# Antibody variants against a bacterial DUF1801 domain-containing protein

The target is a bacterial DUF1801 domain-containing protein: MTETRYGTFAELLADTNLEMRPVATALRELILDVHPEAVEVVRLGDRAATFGVGPKKMSEAHSYVLPYDNWVNLGFFWGANLDDPDSRLEGTGANMRHVKVRTLDEVADPTLRALIQEALAERQAAAGPTNGA

Starting antibody Fv, with heavy (HC) and light (LC) chains each numbered sequentially: VH: EVQLVQSGAEVKKPGSSVKVSCKASGYTFDDYSISWVRQAPGQGLEWMGEITPGFGDTYYAQKFQGRVTITADESTSTAYMELSSLRSEDTAVYYCARGGVYVNSGLEYWGQGTLVTVSS VL: NFMLTQPHSVSESPGKTVTISCTRSSGSIRDDAVQWYQQRPGSAPTTVIYRDYRRASGVPDRFSGSIDSSSNSASLTISGLKTEDEADYYCQSSDSSINVRVFGGGTKLTVL

A model of the two together, with the target as the first chain:
């Protein structure tokens, strides 16, 4: 919650409500299935993991996983640019959107994979090739 | 360390505008939000709005929509809040506060506050 | 959007326990995270609890947060009260459908 403290996804899960750990894990696996070379940055201060074409949060991450006590946000920093035909995205800002995911069955919904694919494509086009730095 | 340092106290006449600054240091300015929260004398905290400087995304409380403008200058790591058409009811201490870019995040660091007095 | 209602004041003796409530007027308290801030006279607020029950850095474990879905409320509990706990306390949540923050009206804690 304060200055950035980096860590691992396992450390993020250790501080996550037991019921939400499977949901957060499944969302991470879904993102990595879509983007195996994703640069994953876990910011324990934010209690979030970001996944991007590079390590920078706002400019290079396409998706994030943010566990709460009773849901996990699957988020998109540039979500306003995504096609959302099933109206899954929440948020009213110019850019950021998210989906509240409460159960493992919801992670299996193919609309979530489609949103992650759109988000990756958007960031690849907008940010250009990342050097993975 | 994270610091938010605000501009000094102001005395304004009704109908005028005020612009309060909030200089941030000790963290990556574009990775966090800045909220503005005011507190009238003897009253509670009232959220006015926020900006995510990396995007320029702004959100405003309905009460202030149309009167408040929140901006940021990434090159100086400074956020601004401008409140127009001032009334005596706008007399308050105005705080800036850093939050995460995620909507359900807390406001972890607060500026020292800026007293704005609106009087004839 | 919704309102968050807190008692105007509460008081309790040193060493005792106090609970400050925060009731959400519409929508579910469980749908958005709740923060708690402490404000001493003449000072800016500081975070004591974030995301319902997590203590901010440096906050003693005698401060705790909780959620009660049946009353649609959050609570801040302070055990082992000390005179330094005398302050105003605010709950805050968000209306994530429109990306705004909502503060409760605040509670003045007096430690007698």
């Amino acid at each position: 919650m304060t200055e950035t403290r980096y860590g691992t996804f396992a450390e993020l899960l250790a501080d996550t409500n037991l019921e939400m750990r499977p949901v957060a894990t499944a969302l991470r696996e879904l993102i990595l299935d879509v983007h195996p070379e994703a640069v994953e940055v876990v910011r324990l201060g934010d209690r979030a993991a970001t996944f991007g074409v590079g390590p920078k949060k706002m400019s290079e991450a396409h998706s994030y996983v943010l566990p709460y006590d009773n849901w996990v946000n699957l988020g998109f920093f540039w979500g306003a640019n995504l096609d959302d035909p099933d109206s899954r995205l929440e948020g009213t800002g110019a850019n950021m959107r998210h989906v509240k995911v409460r159960t493992l069955d919801e992670v299996a919904d193919p609309t979530l994979r489609a949103l992650i694919q759109e988000a990756l494509a958007e960031r690849q086009a907008a940010a250009g090739p990342t050097n993975g730095a | 360390e994270v610091q938010l340092v605000q501009s000094g106290a102001e005395v304004k006449k009704p109908g005028s505008s005020v612009k309060v600054s909030c200089k941030a240091s000790g963290y990556t300015f574009d990775d966090y939000s800045i909220s503005w929260v005011r507190q009238a004398p003897g009253q509670g905290l009232e959220w006015m709005g926020e900006i995510t400087p990396g995007f320029g995304d702004t959100y405003y409380a309905q009460k202030f929509q149309g009167r408040v403008t929140i901006t940021a200058d990434e090159s100086t790591s400074t956020a601004y809040m401008e409140l127009s058409s001032l009334r005596s009811e706008d007399t308050a201490v105005y705080y800036c506060a850093r939050g995460g870019v995620y909507v359900n995040s807390g406001l972890e660091y607060w500026g020292q506050g800026t007293l704005v007095t609106v009087s004839s | 959007n919704f309102m968050l209602t807190q008692p105007h004041s509460v008081s309790e003796s040193p060493g005792k326990t106090v609970t400050i409530s925060c009731t959400r007027s519409s929508g579910s308290i469980r749908d958005d995270a709740v923060q708690w801030y402490q404000q001493r006279p003449g000072s800016a607020p500081t975070t004591v609890i974030y995301r319902d029950y997590r203590r901010a850095s440096g906050v003693p474990d005698r401060f705790s947060g909780s959620i009660d879905s049946s009353s649609n409320s959050a609570s801040l509990t302070i055990s082992g009260l000390k005179t330094e706990d005398e302050a105003d306390y605010y709950c805050q949540s968000s209306d994530s459908s429109i990306n705004v923050r909502v503060f409760g009206g605040g509670t003045k804690l007096t430690v007698l």

All structures and binding effects described here are predicted, not measured.

## Contacts across both chains

Variant 1 combines HC Y to F at position 59, V to L at 101 and E to I at 108 with LC D to A at 31. It ranks far lower than the starting design, which remains the baseline. The original HC residues touch target G93, M58, M96 and M1, and LC D31 forms a salt bridge with target R102. The variant cannot be placed reliably on the target, so its contacts offer no explanation.

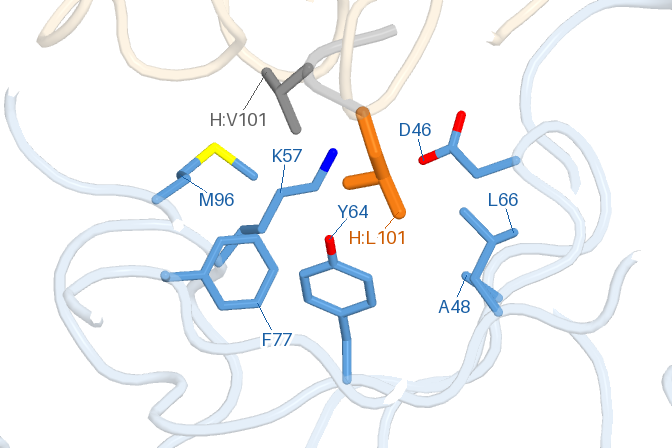
HC V to L at position 101 near target Y64, F77 and M96, with the old side chain gray, the new one orange and target residues blue. Each close-up shows one of several predicted models, with close polar atoms joined by dashes; the description keeps to bonds found in a majority of the models.

Variant 2 carries HC D to N at position 31 and Y to H at 102, plus LC A to V at 33 and R to Q at 54. Predicted affinity falls. HC Y102 lies against target D46, A48, Y64, L66 and F77, whereas the smaller, more polar histidine meets target N73 and H98. LC Q54 loses arginine's salt bridge to target D15. Either loss could contribute.

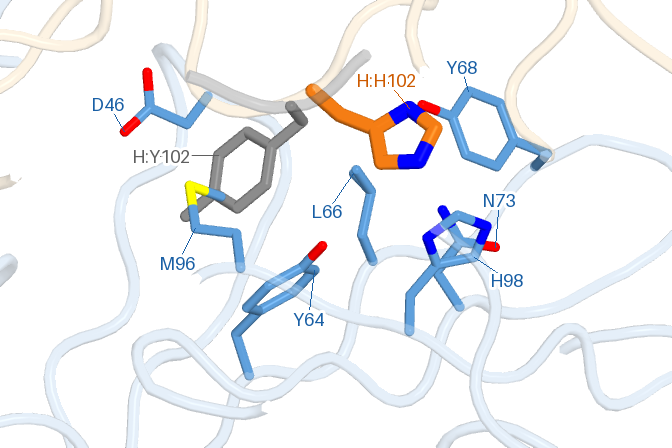
HC Y to H at position 102, with target Y64, L66, N73 and H98.

Variant 3 introduces HC N to D at position 104 and LC R to G at 30, Y to K at 53 and N to D at 99. Predicted binding is essentially unchanged, and the baseline stays. LC G30 gives up a hydrogen bond to target N70, while LC K53 pairs with target D69 and LC D99 hydrogen-bonds to target T92 and G93. Gains and losses may cancel.

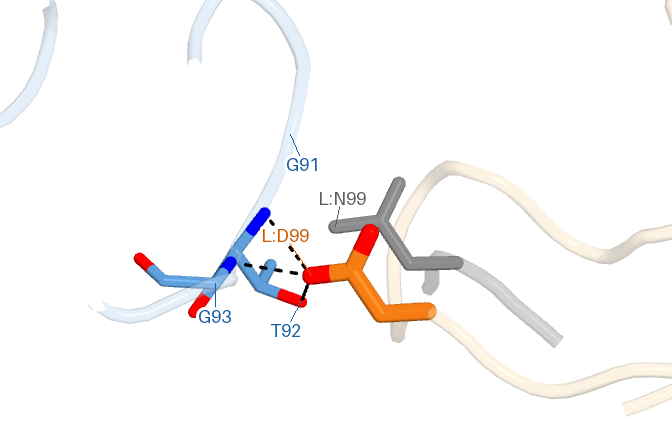
LC N to D at position 99, with target G91, T92 and G93.

Variant 4 joins HC Y to F at position 59 and E to K at 108 with LC A to S at 33 and R to Q at 54. It comes out far behind in the prediction. HC F59 and LC S33 keep their predecessors' contacts, but HC K108 loses glutamate's contact with target M1. LC Q54 hydrogen-bonds to target R47 yet lacks the charge to pair with target D15, a plausible part of the cost.

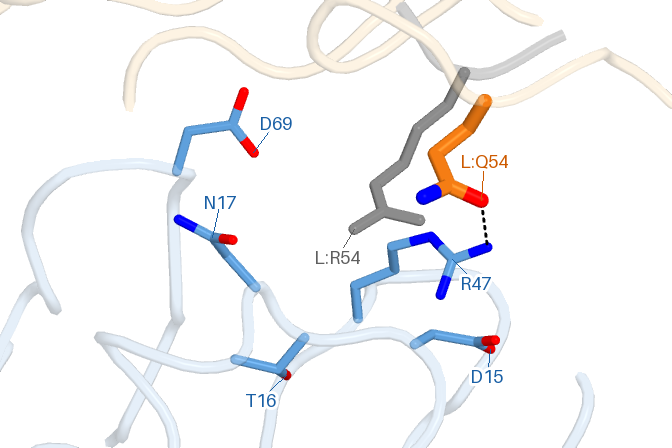
LC R to Q at position 54, with target D15, R47 and D69.

## The CDR3 loops and CDR-H2

Variant 5 pairs HC G to P at position 100 with LC S to Q at 97. It ranks higher and becomes the baseline. Glycine has no stable contact, whereas the HC P100 backbone hydrogen-bonds to target K57; proline may also stiffen the loop. LC Q97 reaches farther than serine and hydrogen-bonds to target E90. This comparison cannot separate the two effects.

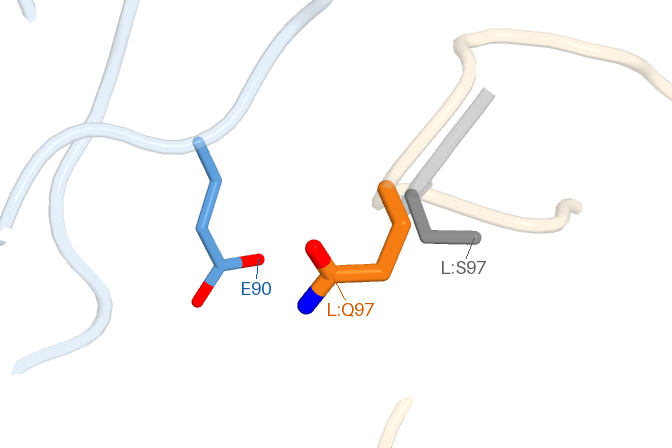
LC S to Q at position 97, with target E90.

Variant 6 makes one mutation, HC F to L at position 55. Predicted affinity rises, and leucine is carried forward. It preserves phenylalanine's contacts with target M58, F77, W78 and M96, and replaces packing against target N95 with a backbone hydrogen bond. The smaller side chain may fit this hydrophobic patch more comfortably, although the HC P100 bond to target K57 disappears in this model.

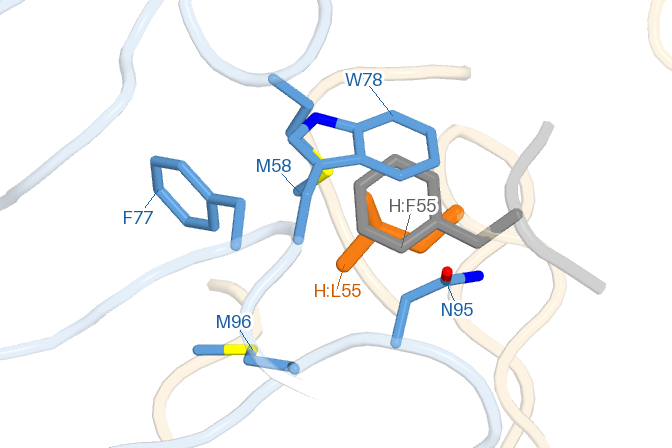
HC F to L at position 55, with target M58, F77, W78, N95 and M96.

Variant 7, with LC Q to S at position 97 and I to L at 98, ranks about level with the baseline and is not retained. Serine only grazes target E90 and G91, both of which glutamine contacts. Leucine keeps the backbone hydrogen bond to target T92, an interaction that need not depend on a particular side chain.

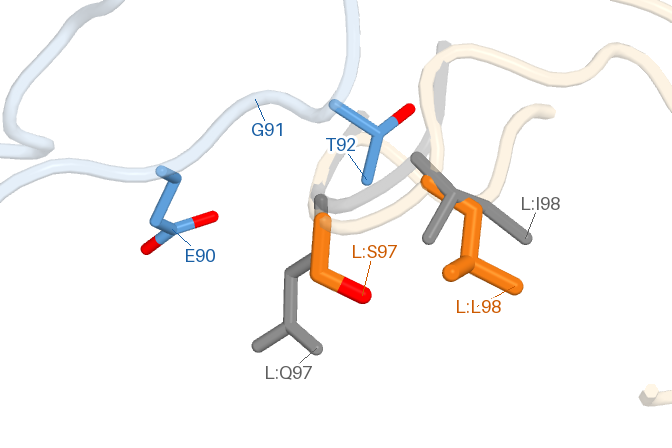
LC Q to S at position 97 and I to L at 98, with target E90, G91 and T92.

## Around target Y68 and the G93 loop

In variant 8, the mutations are LC R to W at position 51 and S to V at 96. They are computed to be roughly neutral, leaving the baseline in place. Tryptophan removes a positive charge beside target R47 and adds contact with target L66, but loses a hydrogen bond to target D46. Valine exchanges a hydrogen bond to target K100 for contact with target Y68. The salt bridges from LC D31 and D32 to target R102 and K100 also vanish, so new packing may be offsetting polar losses.

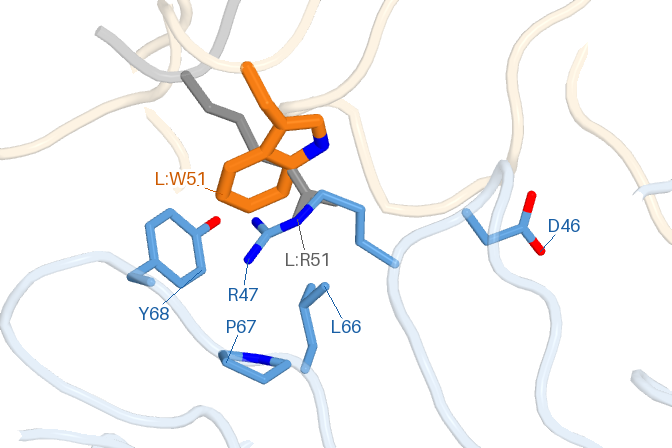
LC R to W at position 51, with target D46, R47, L66 and Y68.

Variant 9 contains HC G to K at position 54 and D to S at 57, with LC S to F at 57 and S to R at 96. Predicted binding is greatly reduced. HC D57 hydrogen-bonds to the backbone of target A94, N95 and M96, a network the shorter, uncharged serine does not reproduce. That is a likely cause, though HC K54 also adds bulk against target M58 and S59, and LC R96 bonds to target Y68 instead of K100. LC position 57 makes no lasting contact either way.

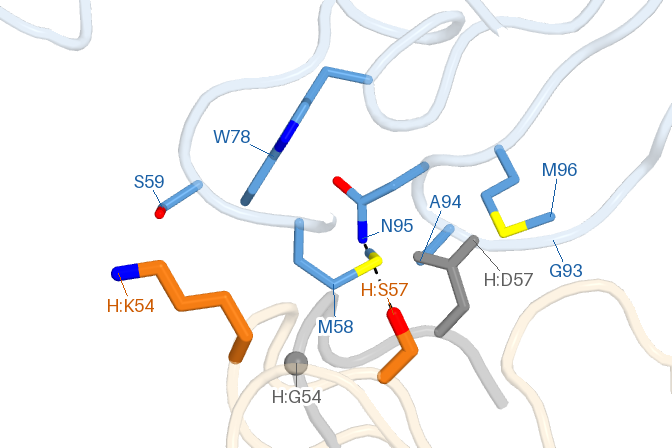
HC D to S at position 57 and G to K at 54, with target M58, S59, A94, N95 and M96.

Variant 10 changes only LC A to V at position 33. The mutation is computed to be favorable and enters the baseline. Alanine scarcely reaches target W71, while valine rests against both target Y68 and W71, probably filling space beside the aromatic rings. Variant 2 also contains this mutation, suggesting that its companions there mask the benefit.

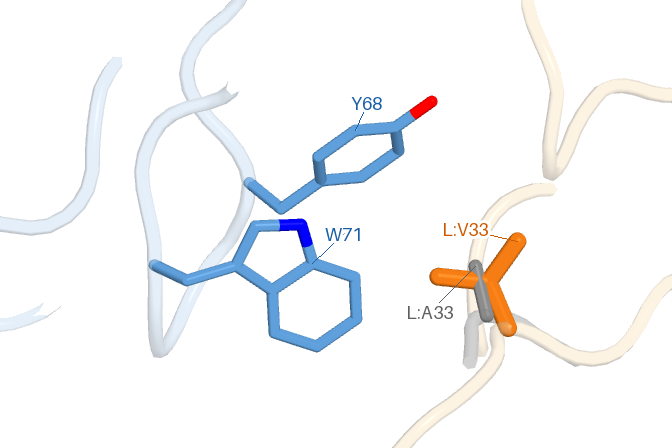
LC A to V at position 33, with target Y68 and W71.

Variant 11 combines HC Y to F at position 102, N to G at 104 and E to D at 108 with LC I to T at 98. It ranks lower. HC F102 keeps the ring contacts but, lacking a hydroxyl, loses the hydrogen bond to target D46. HC G104 and LC T98 lose packing and backbone hydrogen bonds at target Y68 and T92, respectively. The penalty may be shared among these sites.

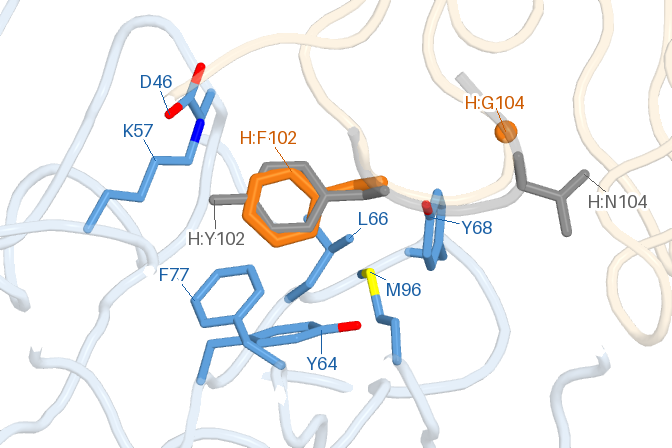
HC Y to F at position 102 and N to G at 104, with target D46, Y64, Y68 and F77.

## Around target E90, D15 and D69

Variant 12 isolates LC Q to S at position 97. Predicted affinity holds about steady, and the baseline is kept. Both residues merely brush target G91 and T92 in these models. Together with variant 7, this suggests that the gain in variant 5 owes more to HC P100 than to the glutamine.

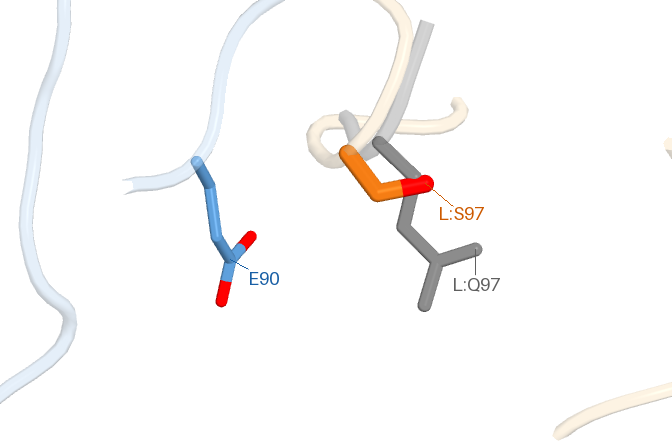
LC Q to S at position 97, with target E90.

With HC N to V at position 104 and LC R to W at 54, variant 13 comes out behind in the prediction. Valine loses asparagine's contact with target Y68. Tryptophan lies against target D15 and R47 but cannot replace arginine's salt bridges to target D15 and D69. Bulk appears to be a poor substitute for charge here, although either mutation could account for the decline.

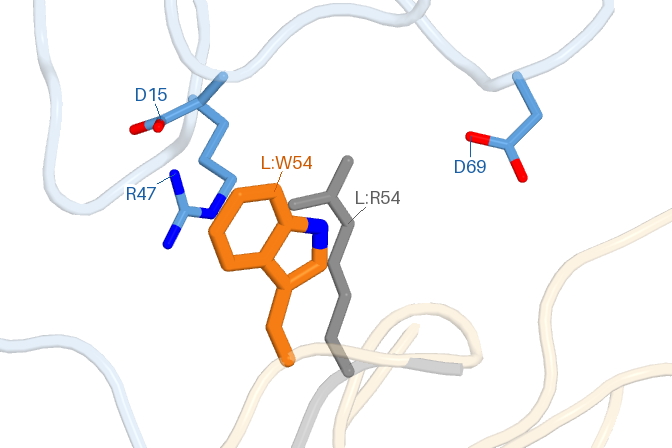
LC R to W at position 54, with target D15, R47 and D69.

Variant 14 carries HC G to A at position 54 and G to P at 106, plus LC Y to K at 53 and Q to S at 97. Predicted binding is improved, and all four are retained. HC A54 rests against target M58, which glycine hardly reaches. LC K53 turns a marginal contact with target D69 into a salt bridge, and LC S97 gains a backbone hydrogen bond to target G91. HC P106, like the glycine it replaces, has no stable contact but may restrain the loop. No single mutation can be credited, particularly as both LC changes also occur in neutral variants.

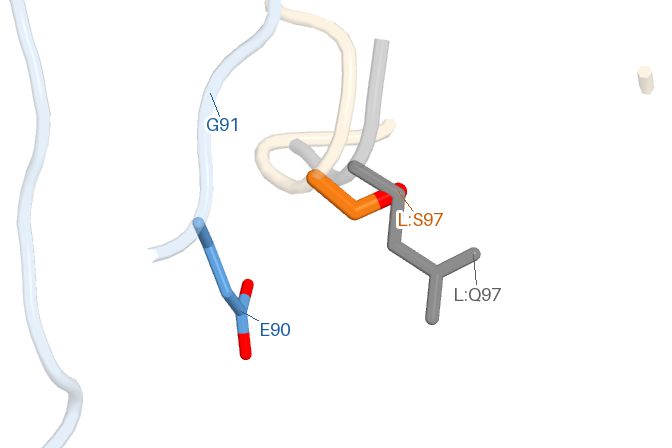
LC Q to S at position 97, with target E90 and G91.

## The whole interface

Variant 14 is the best design overall, ranking far higher than the start with a confidently predicted interface. It differs from the start by HC A54, L55, P100 and P106 and LC V33 and K53.

Its sequence is: VH: EVQLVQSGAEVKKPGSSVKVSCKASGYTFDDYSISWVRQAPGQGLEWMGEITPALGDTYYAQKFQGRVTITADESTSTAYMELSSLRSEDTAVYYCARGPVYVNSPLEYWGQGTLVTVSS VL: NFMLTQPHSVSESPGKTVTISCTRSSGSIRDDVVQWYQQRPGSAPTTVIYRDKRRASGVPDRFSGSIDSSSNSASLTISGLKTEDEADYYCQSSDSSINVRVFGGGTKLTVL

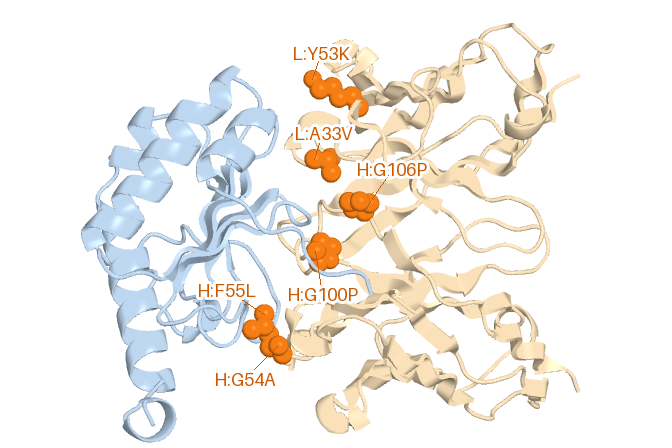
The final complex, with the target pale blue, the binder pale orange and side chains that differ from the start as orange spheres.

The predictions favor moderately sized hydrophobic side chains at two sites, each supported by a single mutation: leucine at HC 55 against target M58, F77, W78 and M96, and valine at LC 33 against target Y68 and W71. Alanine at HC 54, prolines at HC 100 and 106, and lysine at LC 53 are favored as parts of combinations.

Combined variants also suggest keeping tyrosine at HC 102 against target Y64, L66 and F77, aspartate at HC 57 to bond with the target backbone from A94 to M96, and arginine at LC 54 to pair with target D15 and D69. At HC 104, asparagine or aspartate preserves contact with target Y68, while LC 97 accepts serine or glutamine.

The changes to avoid are those that accompany lower predicted affinity: removing the charge at LC 54, shortening HC D57, replacing HC Y102, or placing glycine or valine at HC 104. Mutations at HC Y59 and E108 likewise appear only in lower-ranking variants, though none of these unfavorable changes is tested alone.